# Minibinder design against a Haloprofundus luciferase domain

The target was a luciferase domain-containing protein from Haloprofundus, possibly a single domain of it.

Target sequence: MSSTTPTREQLVDRLTADASAWPGIEVGPHRFDGSEFTLGSREVGHVHRFGTLDINYPRQLRDALVDEGRTGVHHVVPDSGWTTFRLRTDADLDAARWLLRLSYLYHVATLRRRAEFADVVGAVDVESELDAMEPSPRTRAVFDRVLD

Starting 64-residue binder: SSQENEDADVLEKFLLGLERLFAKGDKKGAYDLWEKNRPKAEEMEPSSRKLVEAMIKYYAALIQ

Backbone model:
Amino acid sequence: MSSTTPTREQLVDRLTADASAWPGIEVGPHRFDGSEFTLGSREVGHVHRFGTLDINYPRQLRDALVDEGRTGVHHVVPDSGWTTFRLRTDADLDAARWLLRLSYLYHVATLRRRAEFADVVGAVDVESELDAMEPSPRTRAVFDRVLD
Amino acid sequence: SSQENEDADVLEKFLLGLERLFAKGDKKGAYDLWEKNRPKAEEMEPSSRKLVEAMIKYYAALIQ
């Protein structure tokens, strides 16, 4: 697979392959031949075959990400925690992975006291991962705050 | 390919438009969007055409 102009489906397949390896992530169907990423009963995000990634964050975290230009308000429910990001280039894939990973780390952190998720929580160092992702100071502060 | 990305752009705009129109309860607008995009579906790759058909069936059920 060598392309200077990847298809939307190729980008989606790469994102899905990456996310499917994350501890505890399950990949299932989403309507219109899309894919949904779940951690237990929690939806981490879903992606359409044509390259539209929808992620629901706590509202304050959504606001920070949108204000910083990392993603956009959802196409139907703009007054919510939902975001919509479009994959069109290799650079978009990197950004999409970052956004989906952020959602994943949030959900892992919320499960840190649940015994049935101990293996997942033990496999993922949320603080170290978040540091390496280099979020803005605002986004990092909001991430910590929404976990309280 | 170029055709795959063109299909993806059409599918995205179609889904976005349908979802907004149904969220507003604008059934006539949704029908108009269907009719406007029907000829484009015939030019799509088969897998993309199946997705258009699935979207139409899904939102038609919501109208009824």
């Amino acid at each position: 697979m060598s392309s200077t102009t990847p298809t939307r489906e190729q980008l989606v397949d790469r994102l899905t392959a990456d996310a499917s390896a994350w501890p505890g992530i399950e990949v299932g169907p989403h309507r219109f031949d899309g894919s949904e990423f779940t951690l237990g009963s929690r939806e981490v995000g879903h992606v359409h075959r044509f390259g539209t990634l929808d992620i629901n964050y706590p509202r304050q975290l959504r606001d920070a990400l949108v204000d910083e230009g990392r993603t956009g308000v959802h196409h139907v429910v703009p007054d919510s925690g939902w975001t919509t990001f479009r994959l069109r280039t290799d650079a978009d894939l990197d950004a999409a992975r970052w956004l989906l990973r952020l959602s994943y780390l949030y959900h892992v952190a919320t499960l840190r006291r649940r015994a049935e998720f101990a293996d997942v929580v033990g496999a993922v160092d949320v603080e170290s991962e978040l540091d390496a992702m280099e979020p803005s100071p605002r986004t990092r502060a909001v991430f910590d705050r929404v976990l309280d | 390919s170029s055709q795959e990305n063109e299909d993806a752009d059409v599918l995205e705009k179609f889904l976005l438009g349908l979802e907004r129109l149904f969220a507003k309860g604008d059934k006539k607008g949704a029908y108009d969007l269907w009719e406007k995009n029907r000829p484009k579906a015939e030019e799509m790759e088969p897998s993309s055409r199946k997705l258009v058909e699935a979207m139409i069936k899904y939102y038609a059920a919501l109208i009824q």

The site included the target's Phe32 and Phe50, His48 and His75, and arginines 8, 31, 49, 86 and 88. The binder met it mainly with helices 1 and 3. All structures and binding effects here were computed, and none was tested experimentally. Each trial made swaps in the parent, the best binder up to that point.

## The N-terminus and the middle of helix 1

Trial 1 combined N5D and L16S. Asn5 had hydrogen-bonded to the target's Pro6 backbone and Arg8, and Leu16 had rested on its His75. The variant was predicted to bind worse and had no reliable pose. Aspartate lacks asparagine's hydrogen-bond donor and serine covers less of a ring, so either could have contributed.

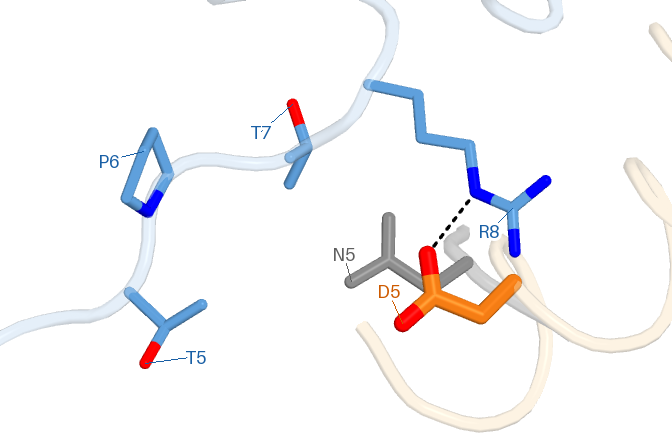
N5D beside target Pro6, Thr7 and Arg8, with the old side chain gray, the new one orange and target residues blue. Here and below, any dashes link polar atoms that lie close in one sampled model; the discussion ignores those that don't recur across predictions.

Trial 2 tested E4I, where Glu4 lay against target Thr7, and S47D, where Ser47 grazed target Arg49. Predicted affinity fell. The model could not place this binder with confidence, leaving the cause unclear.

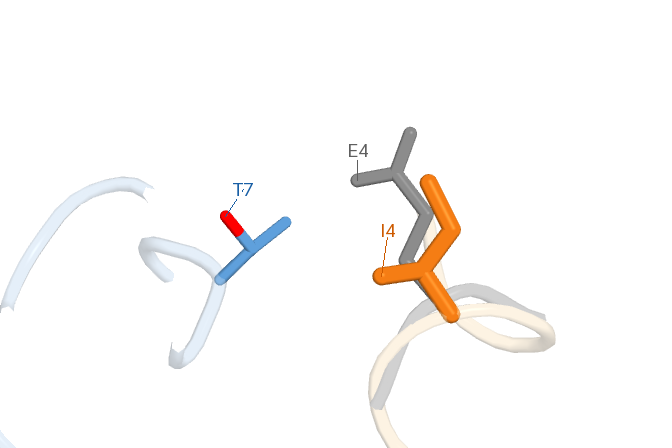
E4I beside target Thr7.

In trial 3, E12L replaced a glutamate that formed salt bridges with the target's Arg86 and Arg88, hydrogen-bonded to its Thr52 and touched its Phe50. M55E replaced a methionine lying on both target phenylalanines. Predicted affinity fell sharply, and no dependable pose emerged. Removing charge beside arginines while adding it against aromatic rings probably mismatched both surfaces.

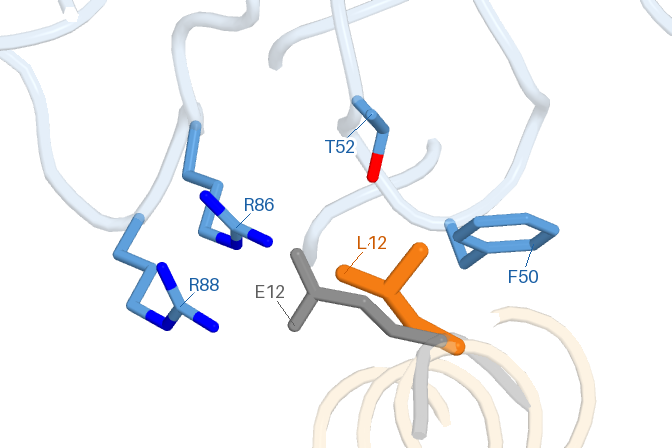
E12L, overlaid on the parent's pose, with target Phe50, Thr52, Arg86 and Arg88.

Trial 4 made only N5K, changing the amide bonded to target Pro6 and Arg8. This binder was predicted to bind worse, and its placement was uncertain. Lysine likely could not reproduce those short-range bonds, and it would bring positive charge near Arg8.

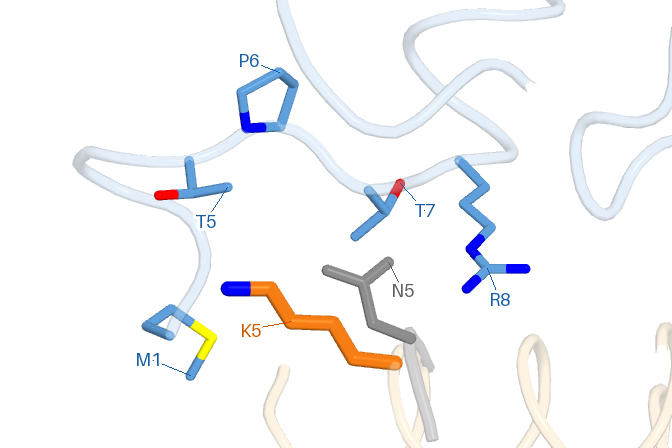
N5K with target Thr5, Pro6, Thr7 and Arg8.

## The aromatic patch and its rim

Trial 5 paired L15R with M55Q. Both original residues had contacted target Phe32 and Phe50, and Leu15 also reached target His48. Predicted affinity dropped, with no trustworthy pose. Arginine may have been unwelcome near the target's Arg31, or glutamine too polar for the rings.

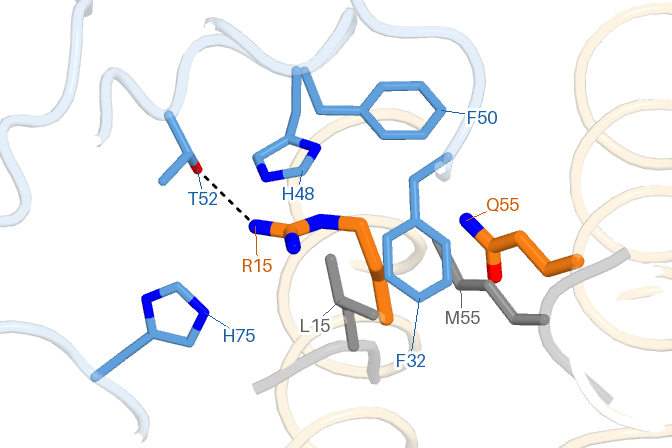
L15R and M55Q with target Phe32, His48 and Phe50.

Trial 6 brought L11Q, R20L and S48L. Leu11 had covered target Phe50, while Arg20 and Ser48 had hydrogen-bonded to the target's His75 backbone and Arg49, respectively. The result was predicted to bind much worse. Without a credible pose, neither the lost nonpolar cover nor the lost polar groups could be singled out.

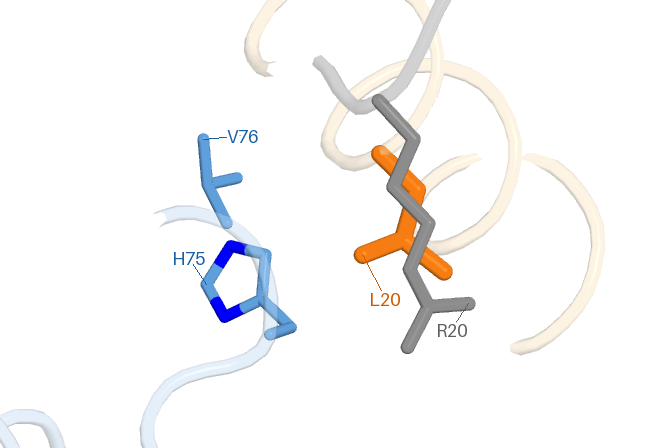
R20L, overlaid on the parent's pose, near target His75 and Val76.

Trial 7 introduced E19L and A23T. Glu19 had formed a salt bridge with target Arg31, hydrogen-bonded to target His75 and touched target Val76, which Ala23 just brushed. Predicted affinity declined and the pose was unresolved. Leucine can make neither polar bond, a plausible cause.

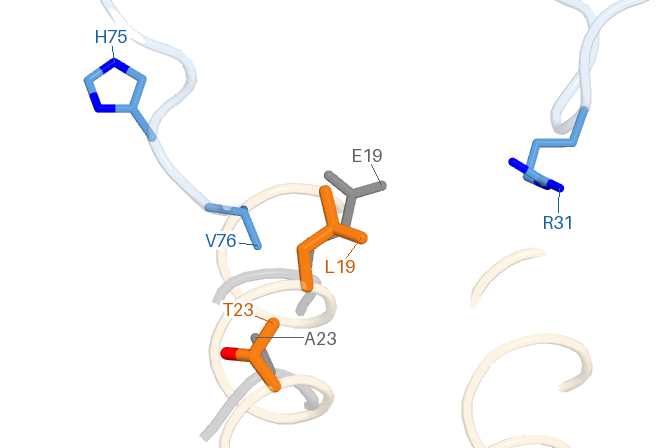
E19L and A23T with target Arg31, His75 and Val76.

Trial 8 joined L15D, at the leucine touching target Phe32, His48 and Phe50, to N37T, at a helix 2 position with no stable target contact. Predicted affinity rose greatly, and this became the parent. Asp15 kept both phenylalanine contacts but lost His48, Thr37 made no lasting contact, and the binder's Ser48 lost its bond to target Arg49. These contacts did not explain the gain. Negative charge may have suited the arginine-rich site, but neither swap was tested alone.

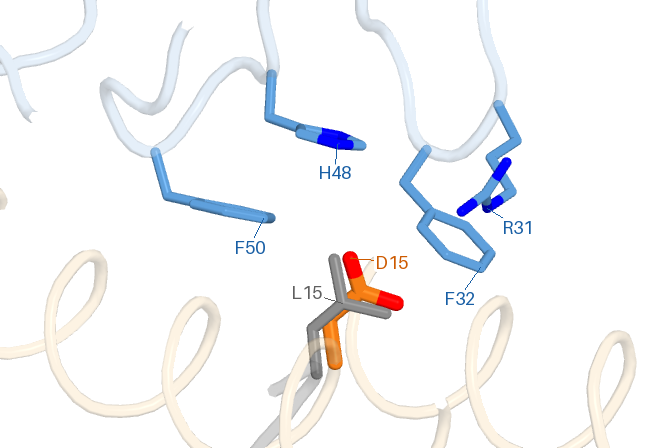
L15D with target Arg31, Phe32, His48 and Phe50.

## The N-terminal loop and the histidine side

Trial 9 made the single swap E4T at the residue resting on target Thr7. The variant was predicted to bind better and was carried forward. Thr4 made no persistent contact, but the binder's Gln3 now touched target Glu9 and bonded to it through the backbone, while Asn5 met target Thr7. Binder Leu51 left target Arg49. The swap possibly let the loop settle closer, though the isoleucine-containing variant had shown no such benefit.

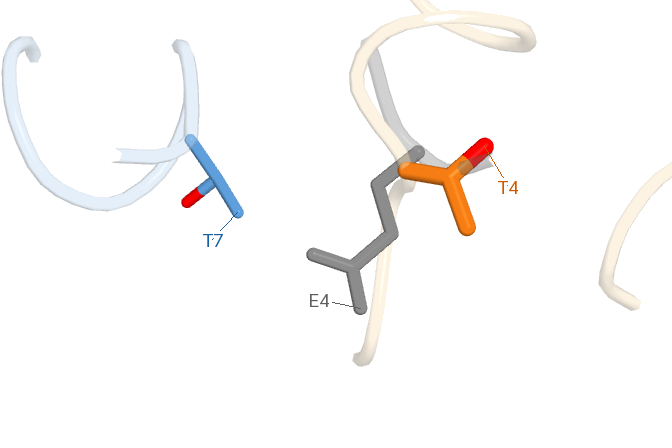
E4T near target Thr7.

Trial 10 combined S2N, D15Y and L16I. Ser2 had skimmed target Glu9, Asp15 had touched both target phenylalanines, and Leu16 had leaned on target His75. Predicted affinity rose again, giving a new parent. Tyr15 hydrogen-bonded to the target's Arg31 and His48 and packed against its Phe32, His48, Phe50 and His75. Asn2 and Ile16 behaved like their predecessors. Elsewhere in the binder, Ser1 bonded to target Glu9, Glu12 lost target Thr52, and Arg20 sat near the like-charged target Arg86. Tyrosine's ring and hydroxyl plausibly suited this mixed aromatic and polar surface, although its contribution was not isolated.

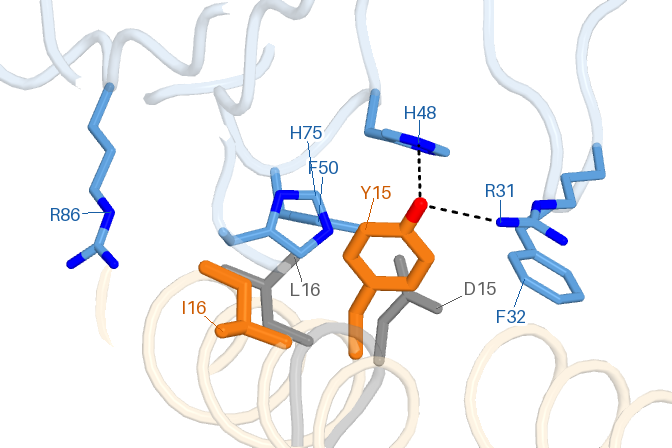
D15Y and L16I with target Arg31, Phe32, His48, Phe50 and His75.

## Around the target's arginines

Trial 11 tried E19N and Y58E. Glu19 had paired with target Arg31, while Tyr58 had hydrogen-bonded to it and lain against both it and target Phe32. The pair was predicted to bind worse. Asn19 retained the target's His75 and Val76 but lost the salt bridge. Glu58 formed its own bridge to Arg31, and binder Tyr15 lost its bond there. The new ion pair apparently could not offset the lost ring and original bonds.

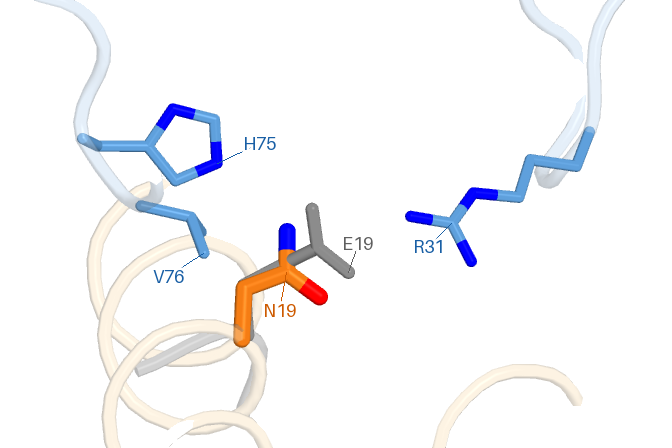
E19N with target Arg31, His75 and Val76.

Trial 12 installed A8Y, E12W and Y59W. Ala8 had sat against target Arg8 and Phe50, Glu12 had bridged target Arg86 and Arg88, and Tyr59 had met target Phe32. Predicted affinity fell steeply. Tyr8 added hydrogen bonds to target Glu9 and Arg49, but Trp12 made no salt bridges, Trp59 hardly reached the target, and binder Ser1 and Gln3 lost Glu9. The lost charge and added bulk probably outweighed the new contacts.

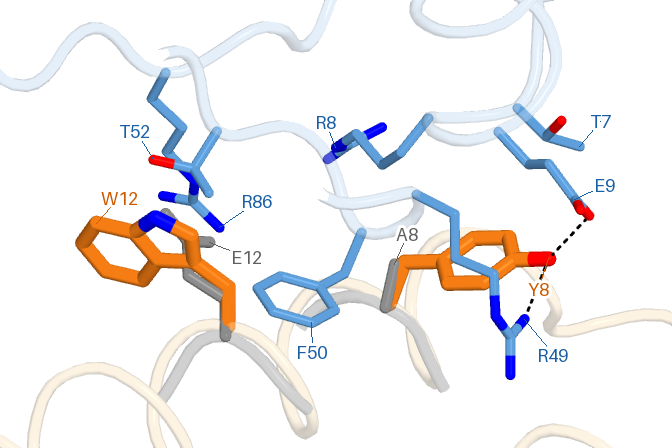
A8Y and E12W with target Arg8, Glu9, Arg49, Phe50 and Arg86.

Trial 13 made N5Y, L11M and E12R, at residues that had engaged the target's Pro6 to Arg8 stretch, Phe50, and the Arg86/Arg88 pair, respectively. This variant was predicted to bind far worse and could not be reliably placed. Repulsion between Arg12 and the target arginines was a likely factor, as was losing the Asn5 amide.

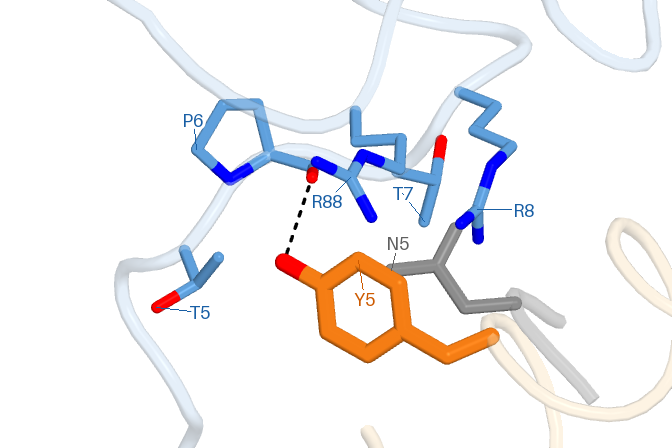
N5Y with target Pro6, Thr7 and Arg8.

Trial 14 repeated E19N, at the partner of target Arg31, alongside A30L, at a position with no steady target contact. Predicted affinity was essentially unchanged, and the parent was kept. Asn19 again lost the salt bridge but held target His75, and Leu30 stayed out of contact. The bridge therefore seemed dispensable, which cast suspicion on Y58E in trial 11, unless A30L compensated here.

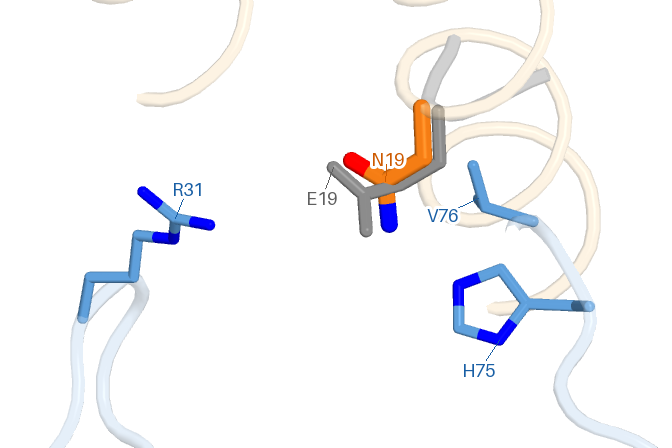
E19N with target Arg31, His75 and Val76.

Trial 15 coupled E12M, at the glutamate bridging target Arg86 and Arg88, with A23M, at the alanine just reaching target Val76. Predicted affinity went down. Met12 packed against the target's Phe50, Thr52 and Arg86, and Met23 against Val76. Extra packing seemingly could not replace two salt bridges.

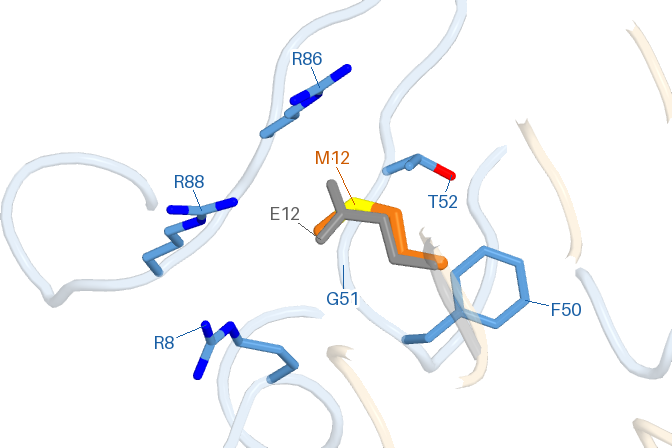
E12M with target Phe50, Thr52, Arg86 and Arg88.

Trial 16 combined Y15R, R20Q and Y58W. Both tyrosines had hydrogen-bonded to target Arg31 and touched target Phe32, and Arg20 had bonded to the target's His75 backbone. The variant was predicted to bind much worse. Arg15 kept target Phe32 and His48 but lost Phe50 and His75, and sat close to Arg31. Gln20 preserved the backbone bond, Trp58 kept only its packing, and binder Glu12 lost its bridge to target Arg86. Charge repulsion and the missing hydroxyls were plausible causes.

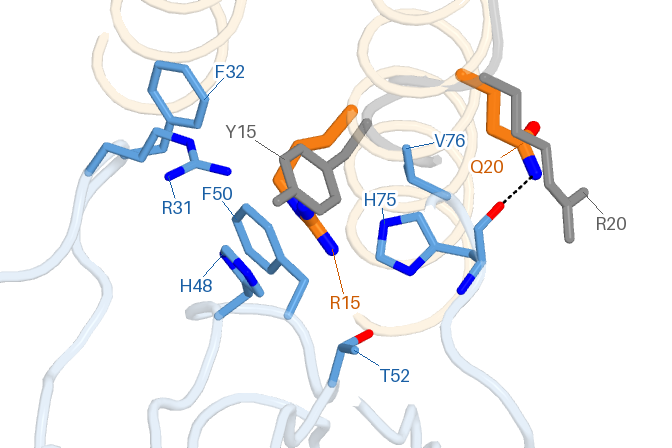
Y15R and R20Q with target Arg31, Phe32, His48 and His75.

## What the target wants

The best design came from trial 10 and carried S2N, E4T, L15Y, L16I and N37T. It was predicted to bind far better than the start, with a confidently modelled interface.

Final sequence: SNQTNEDADVLEKFYIGLERLFAKGDKKGAYDLWEKTRPKAEEMEPSSRKLVEAMIKYYAALIQ

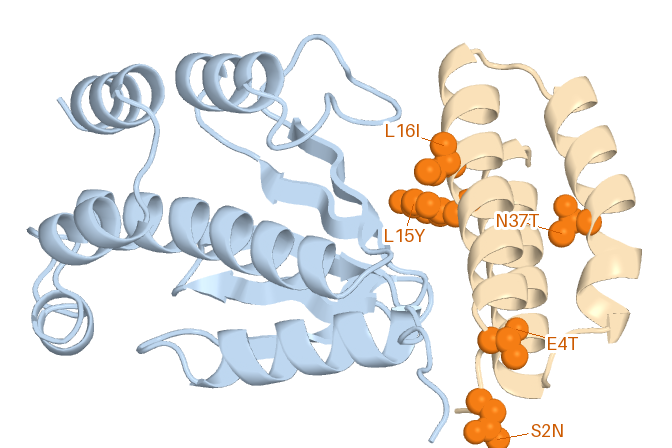
The final complex, with the target pale blue, the binder pale orange and side chains changed from the start as orange spheres.

The predictions favored an amide at binder position 5 for the target's Pro6 and Arg8, and glutamate at 12 for its Arg86 and Arg88. Every variant replacing either was predicted to bind worse, although only N5K was tested alone. They also favored tyrosine at 15, among the target's phenylalanines and histidines, and threonine at 4.

The preferred models kept binder Leu11, Met55, Tyr58 and Tyr59 over target Phe32 and Phe50, a branched nonpolar residue at 16 against target His75, and a hydrogen-bonding side chain at 19, where charge appeared optional. The predictions argued against positive charge at 5, 12 or 15, polar replacements at 11 or 55, and trading salt bridges at 12 for bulk. Most of these preferences were inferred from combined swaps.